The starting design was an 81-residue minibinder that lay with its first strand along a loop of the target, a protein containing an extradiol ring-cleavage dioxygenase class III subunit B domain.

Target sequence: MSKKLPVLFIGHGSPMNAILDNSYTKALKKIADEIGRPEAILVVSAHWQTRGTYITYKDEPTQIYDFYGFPEELYNIKYKPKNCEKYSKIILEELKGENIKSTNEWGLDHASWAVLIHMYPKADIPVIEMSLNILLDEEGHYELGKKLYKLREKGILVIGSGNIVHNLMNFREEIDAEPFKWAVDFDKYISDAVKYKQHDKLINYKNVGKIAQLSVPTDEHYLPLLYTAAMQWEKEGAEFEYEGIQNASMSMRCIKIE

Starting binder: MSYPFFEIHARPGEYRLSLMFPGGKAILTFASKEEIREIVENPEVFEEVVKKYFPGELSPEEKEFVLKALKAFLRWVERFQ

Binder Phe6 and Ile8 made backbone hydrogen bonds with target Tyr68 and Asp66. From the second strand, Arg16 formed a salt bridge with target Glu220, and from the third, Lys25 hydrogen-bonded to the backbone of target Phe171. On the binder's third helix, Trp76 and Phe80 rested against target Ile64 and Trp106. All the structures and effects that follow came from computation, and none was measured in an experiment.

## Mutant 1: A72H

A72H had a positive predicted effect and became the current lead. In the third helix, alanine had only grazed target Tyr68, and histidine grazed both Phe67 and Tyr68. Meanwhile, binder Phe6 lost its contact with target Phe67, and binder His9 its contact with target Glu220. These contacts do not readily explain the gain.

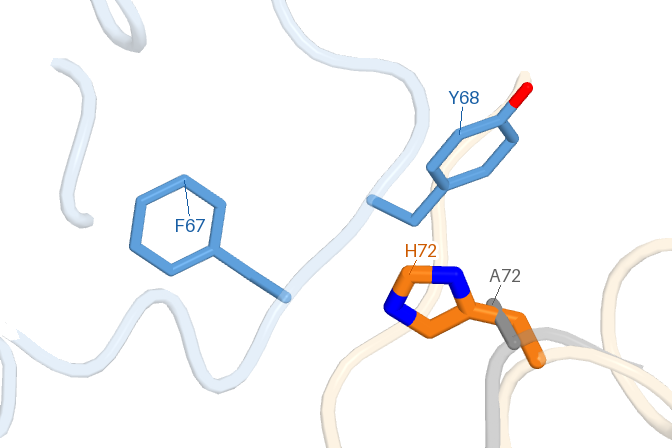
A72H beside target Phe67 and Tyr68, with the old side chain in gray, the new one in orange and target residues in blue. Here and below, any dashes link polar atoms that lie close in one sampled model; only those that persist from model to model count as bonds in the text.

## Mutant 2: P12D

For P12D, the predicted effect was negative. This loop proline had nestled against target Thr50 and Ile134, whereas aspartate formed a salt bridge with target Arg51. The binder shifted, and although its N-terminus found new contacts, the first strand lost its backbone bonds to target Asp66 and Tyr68. The salt bridge apparently could not compensate.

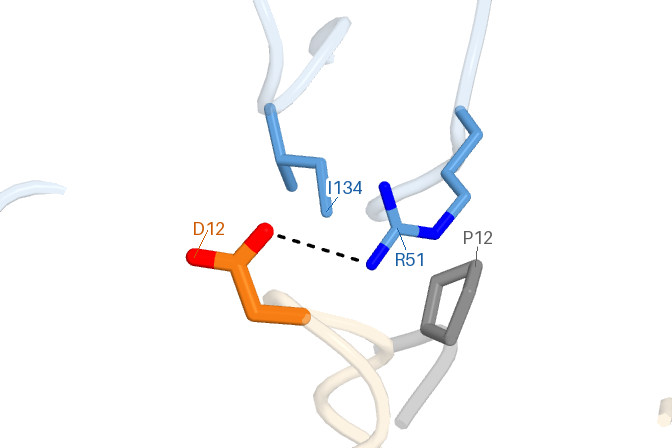
P12D with target Arg51 and Ile134, the old binder laid onto the new pose.

## Mutant 3: K25L

The predicted effect of K25L was strongly negative, leaving no reliable binding pose. Lysine had laid its chain against target Met169 and hydrogen-bonded to the Phe171 backbone. Leucine offers hydrocarbon but no side-chain donor, which suggests that the polar tip mattered.

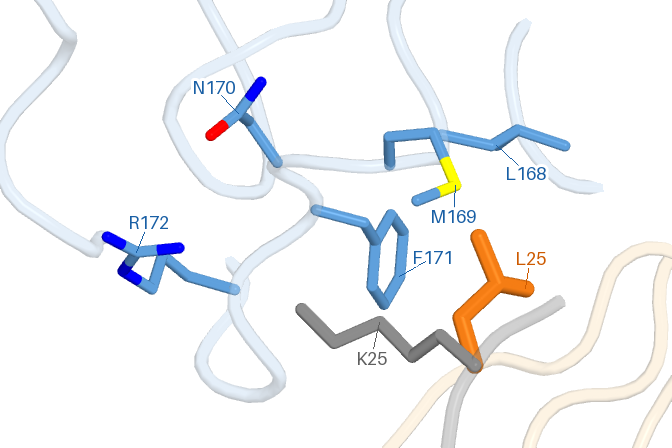
K25L near target Leu168 through Arg172.

## Mutant 4: R11M + K25E + I27A

Together, R11M + K25E + I27A had a strongly negative predicted effect, and the binder could not be placed with confidence. Binder Arg11 had lain against target Gln49 and Ile134, while Lys25 and Ile27 shared target Met169. Losing the lysine again may have been enough, but the three substitutions cannot be separated.

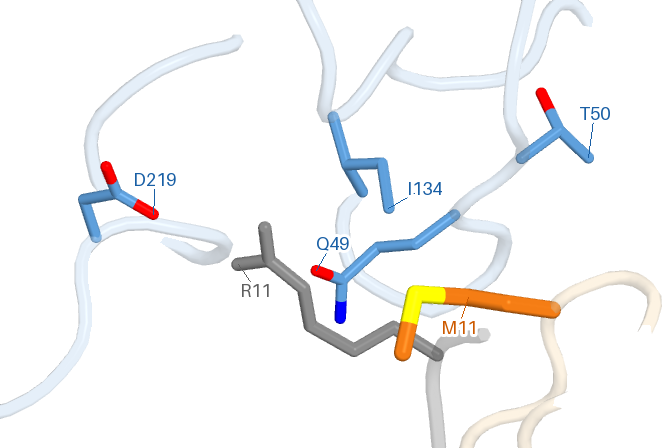
R11M with target Gln49, Thr50, Ile134 and Asp219.

## Mutant 5: I8L + K68A + H72D

I8L + K68A + H72D came out strongly negative in the prediction. Binder Leu8 kept the backbone bond and contact with target Asp66. Ala68 brushed target Tyr68, where lysine had made no steady contact, and Asp72 leaned on that ring more than histidine had. With binder His9 and Arg11 also gaining interactions, the contacts leave the loss unexplained.

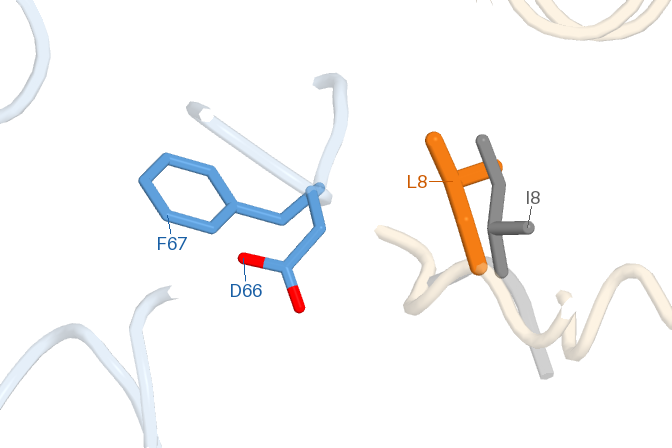
I8L beside target Asp66 and Phe67.

## Mutant 6: Y3F

On its own, Y3F had a negative predicted effect. Tyrosine, in the binder's N-terminal loop, had touched target Phe171 and Glu173. Without the hydroxyl, the ring kept only Glu173, and binder Ile8 and Trp76 no longer pressed against target Asp66.

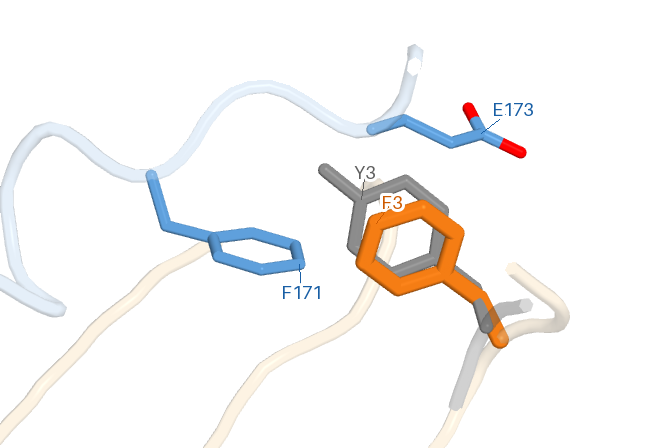
Y3F with target Phe171 and Glu173.

## Mutant 7: Y3F + H72G + F80Y

With Y3F + H72G + F80Y, the predicted effect was positive, and all three substitutions passed into the current lead. Binder Phe3 now lay against target Met16, Phe70 and Pro71, a nonpolar patch suited to a phenyl ring, and binder Met1 also reached Met16. Gly72 skimmed target Tyr68, while Tyr80 retained target Ile64 and Trp106. Since Y3F alone had been unfavorable, the gain seemed to need one or both of the helix changes.

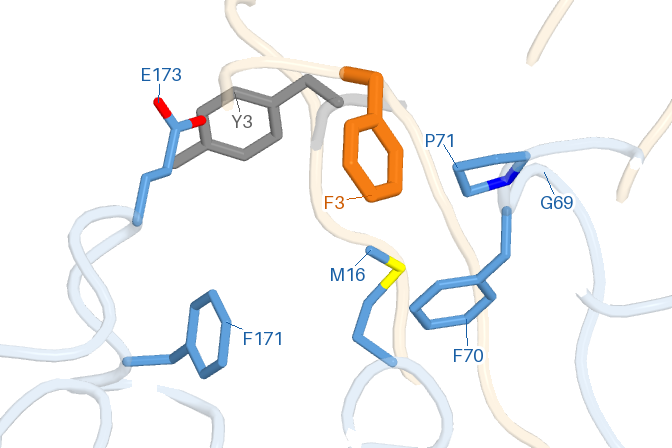
Y3F with target Met16, Gly69, Phe70, Pro71, Phe171 and Glu173.

## Mutant 8: A10K

A large negative effect was predicted for A10K, which yielded no trustworthy pose. The first-strand alanine had made only glancing contact with target Gln49. A long, charged side chain may not fit here, so a lightly engaged position is not necessarily free to vary.

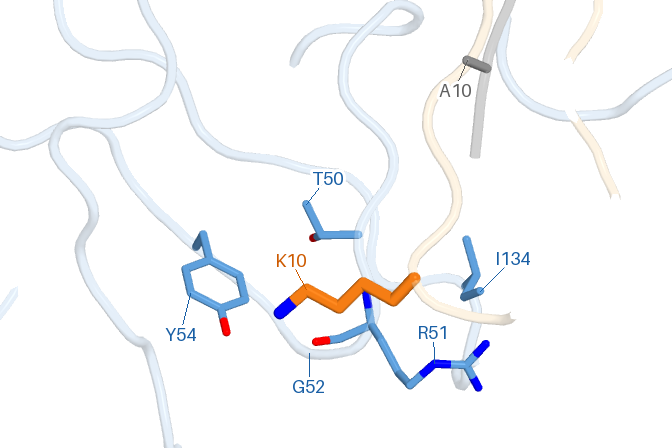
A10K laid onto the earlier design's pose, with target Thr50, Arg51, Gly52, Tyr54 and Ile134.

## Mutant 9: R11K

R11K gave a negative predicted effect. Lysine preserved the charge and the contacts with target Gln49 and Ile134. Farther away, binder Lys68 gained target Tyr68, but binder Met1 left target Met16 and binder Phe3 left target Phe70. Arginine's broad, flat end may seat the strand better, though the local contacts showed no difference.

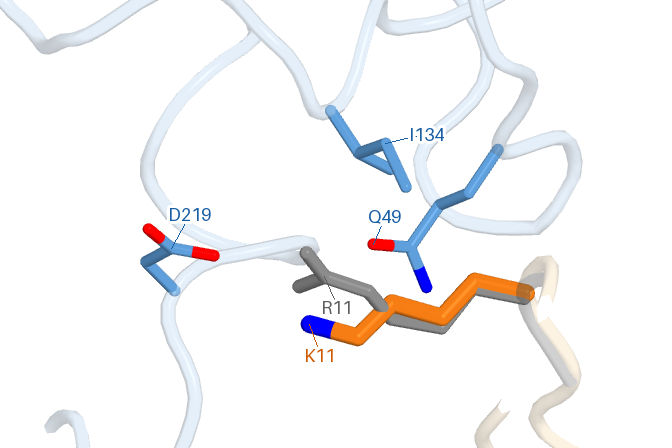
R11K with target Gln49, Ile134 and Asp219.

## Mutant 10: K25Y

For K25Y, the prediction was strongly negative, with no dependable pose. Tyrosine can donate a hydrogen bond, but its rigid ring probably could not copy lysine's flexible reach past target Met169 to the Phe171 backbone. Like leucine, it also lacks the positive charge.

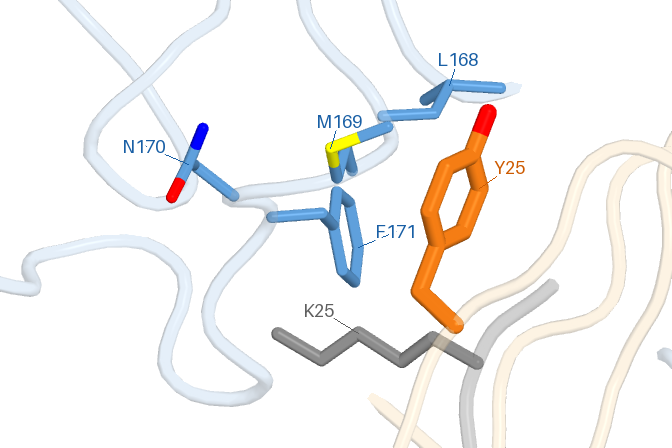
K25Y near target Leu168, Met169, Asn170 and Phe171.

## Mutant 11: F3V

The predicted effect of F3V was negative. Phenylalanine had covered target Met16, Phe70 and Pro71, whereas valine only brushed Gly69 and Glu173, and binder Met1 lost target Met16. Valine is nonpolar too, but was presumably too short to span the patch.

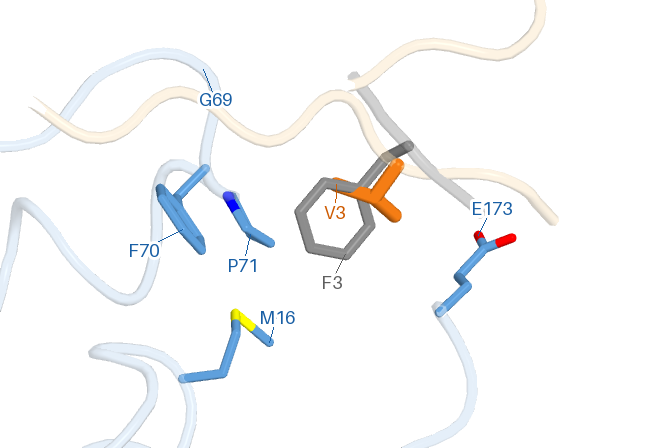
F3V with target Met16, Gly69, Phe70, Pro71 and Glu173.

## Mutant 12: F6E + I8V + R16D

F6E + I8V + R16D produced a strongly negative predicted effect and no credible pose. Binder Phe6 and Ile8 had lain along target Tyr68 and Asp66, and Arg16 had bonded to target Thr218 and Glu220. Aspartate could repel Glu220, and glutamate would replace a ring against Tyr68 with a charge. Either is a plausible cause, but no substitution was isolated.

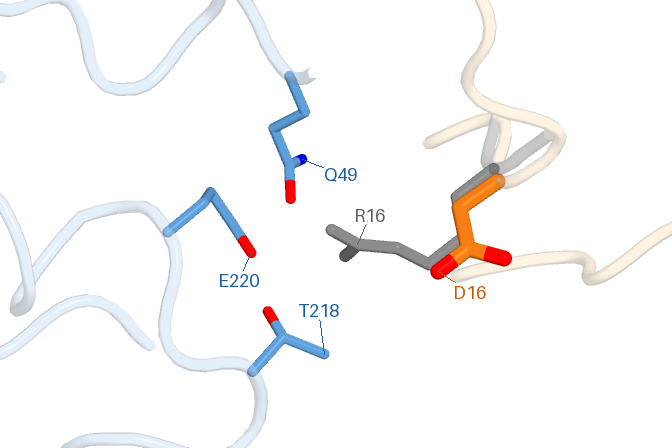
R16D laid onto the earlier design's pose, with target Gln49, Thr218 and Glu220.

## Mutant 13: R11G + R16L + S18H

The predicted effect of R11G + R16L + S18H was strongly negative, and the pose was again uncertain. Glycine removed the side chain that met target Gln49 and Ile134, and leucine could not bond to target Thr218 or Glu220. Histidine added bulk where serine had just reached target Leu168. Any of these could have contributed.

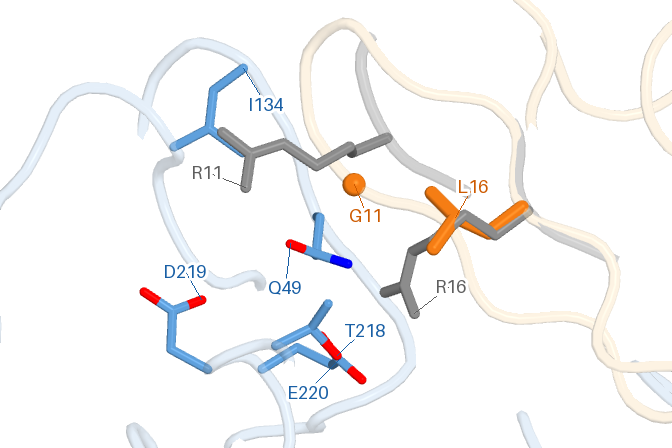
R11G and R16L laid onto the earlier design's pose, with target Gln49, Ile134, Thr218, Asp219 and Glu220.

## Mutant 14: M20F

M20F was positive in its predicted effect and joined the current lead. On the second strand, methionine had contacted target Leu168, and phenylalanine reached both Leu168 and Phe171. The ring likely covered this hydrophobic surface more fully. Binder Lys68 also settled against target Tyr68 and hydrogen-bonded to it.

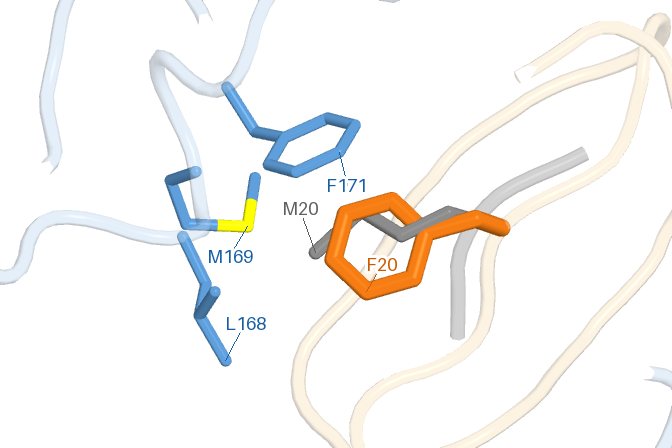
M20F with target Leu168, Met169 and Phe171.

## Mutant 15: P12D

Tried on the current lead, P12D had a strongly negative predicted effect, this time without a convincing pose. Both results suggest that target Thr50 and Ile134 prefer a compact nonpolar neighbor to a carboxylate. Proline's rigidity may also help shape the binder's loop.

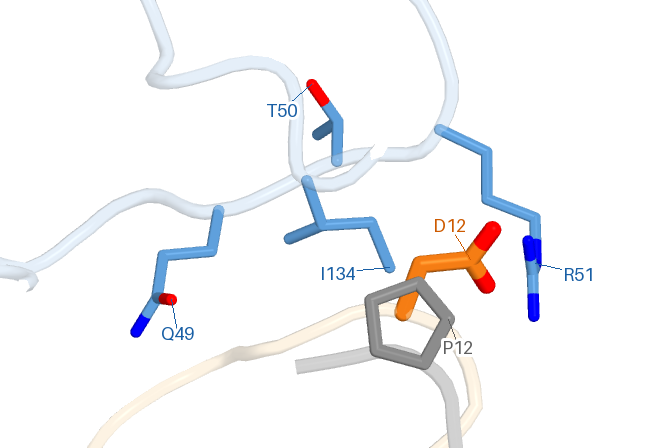
P12D near target Gln49, Thr50, Arg51 and Ile134.

## Mutant 16: H9T

For H9T, the predicted effect was large and negative. The first-strand histidine had rested against target His47, while threonine touched target Glu220 instead, and binder Phe3 lost target Pro71. A short, branched side chain apparently could not stand in for the imidazole ring.

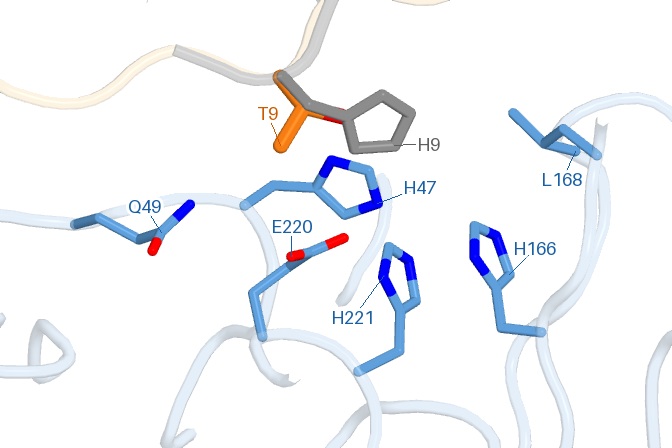
H9T with target His47, Gln49, His166, Leu168, Glu220 and His221.

## Mutant 17: H9S

H9S also had a strongly negative predicted effect. Serine gave up target His47 and only skirted Gln49 and Glu220. Binder Glu7 picked up target His47 and Leu168, while binder Lys68 lost its hydrogen bond to target Tyr68. As with threonine, a small hydroxyl side chain seemed to lack histidine's reach and shape.

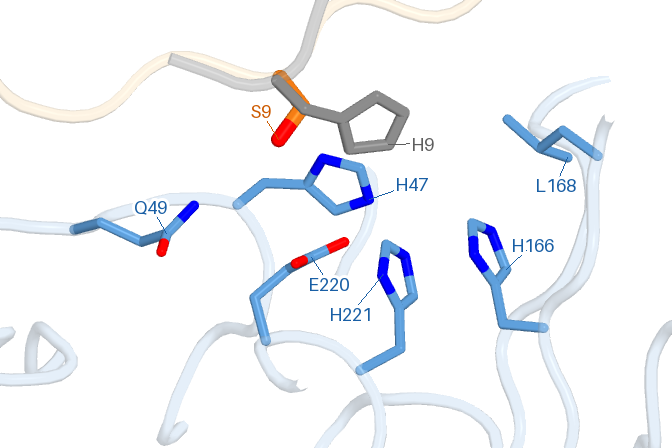
H9S with target His47, Gln49, His166, Leu168, Glu220 and His221.

## Mutant 18: F5Y

A negative effect was predicted for F5Y. This first-strand phenylalanine had fitted against target Gly69, Phe70 and Phe171, and tyrosine kept only Phe70. Binder Phe3 also lost target Pro71, and binder Lys68 eased away from target Tyr68. The hydroxyl was probably hard to accommodate in these largely nonpolar surroundings.

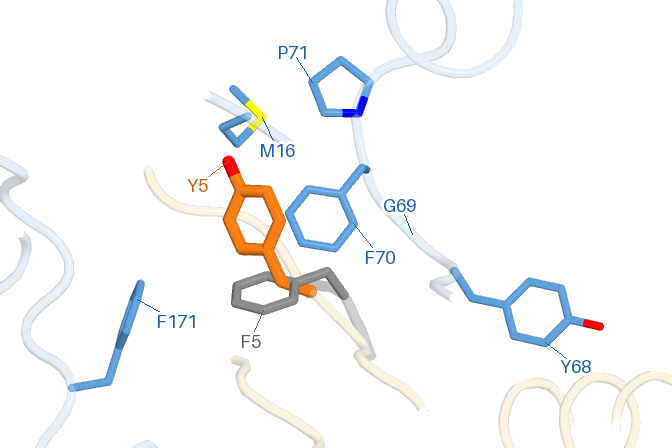
F5Y with target Met16, Tyr68, Gly69, Phe70, Pro71 and Phe171.

## What the target wants

The best design was mutant 14, which differed from the start by Y3F + M20F + A72G + F80Y. It was predicted to be far better than the starting design, with a confidently modelled interface.

Final binder: MSFPFFEIHARPGEYRLSLFFPGGKAILTFASKEEIREIVENPEVFEEVVKKYFPGELSPEEKEFVLKALKGFLRWVERYQ

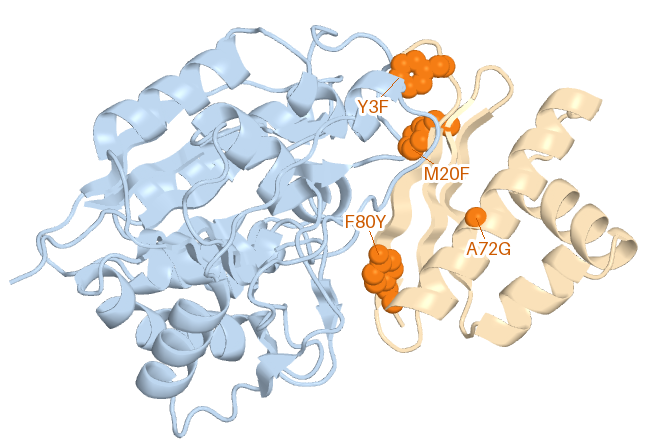
The whole final complex, with the target in pale blue, the binder in pale orange and the side chains that differ from the start as orange spheres.

The predictions favored a first strand held by backbone bonds from binder positions 6 and 8 to target Tyr68 and Asp66. Around it, they favored phenylalanine at binder positions 5 and 20, both against target Phe171. Phenylalanine also suited position 3, against target Met16, Phe70 and Pro71, though it was favored over tyrosine only alongside the helix changes.

Single substitutions supported keeping the binder's Lys25 for the target backbone at Phe171, His9 for target His47, Arg11 for target Gln49 and Ile134, a small Ala10, and Pro12 for target Thr50 and Ile134. Binder Arg16 complemented target Glu220, but was only changed in combinations. Aromatic residues at binder positions 76 and 80 covered target Ile64 and Trp106 in the final design, although nothing nonaromatic was tried there.

The predictions argued against replacing binder Lys25, shrinking His9 or Phe3, adding a hydroxyl to Phe5, and placing lysine at position 10 or aspartate at position 12, even where that aspartate gained a salt bridge.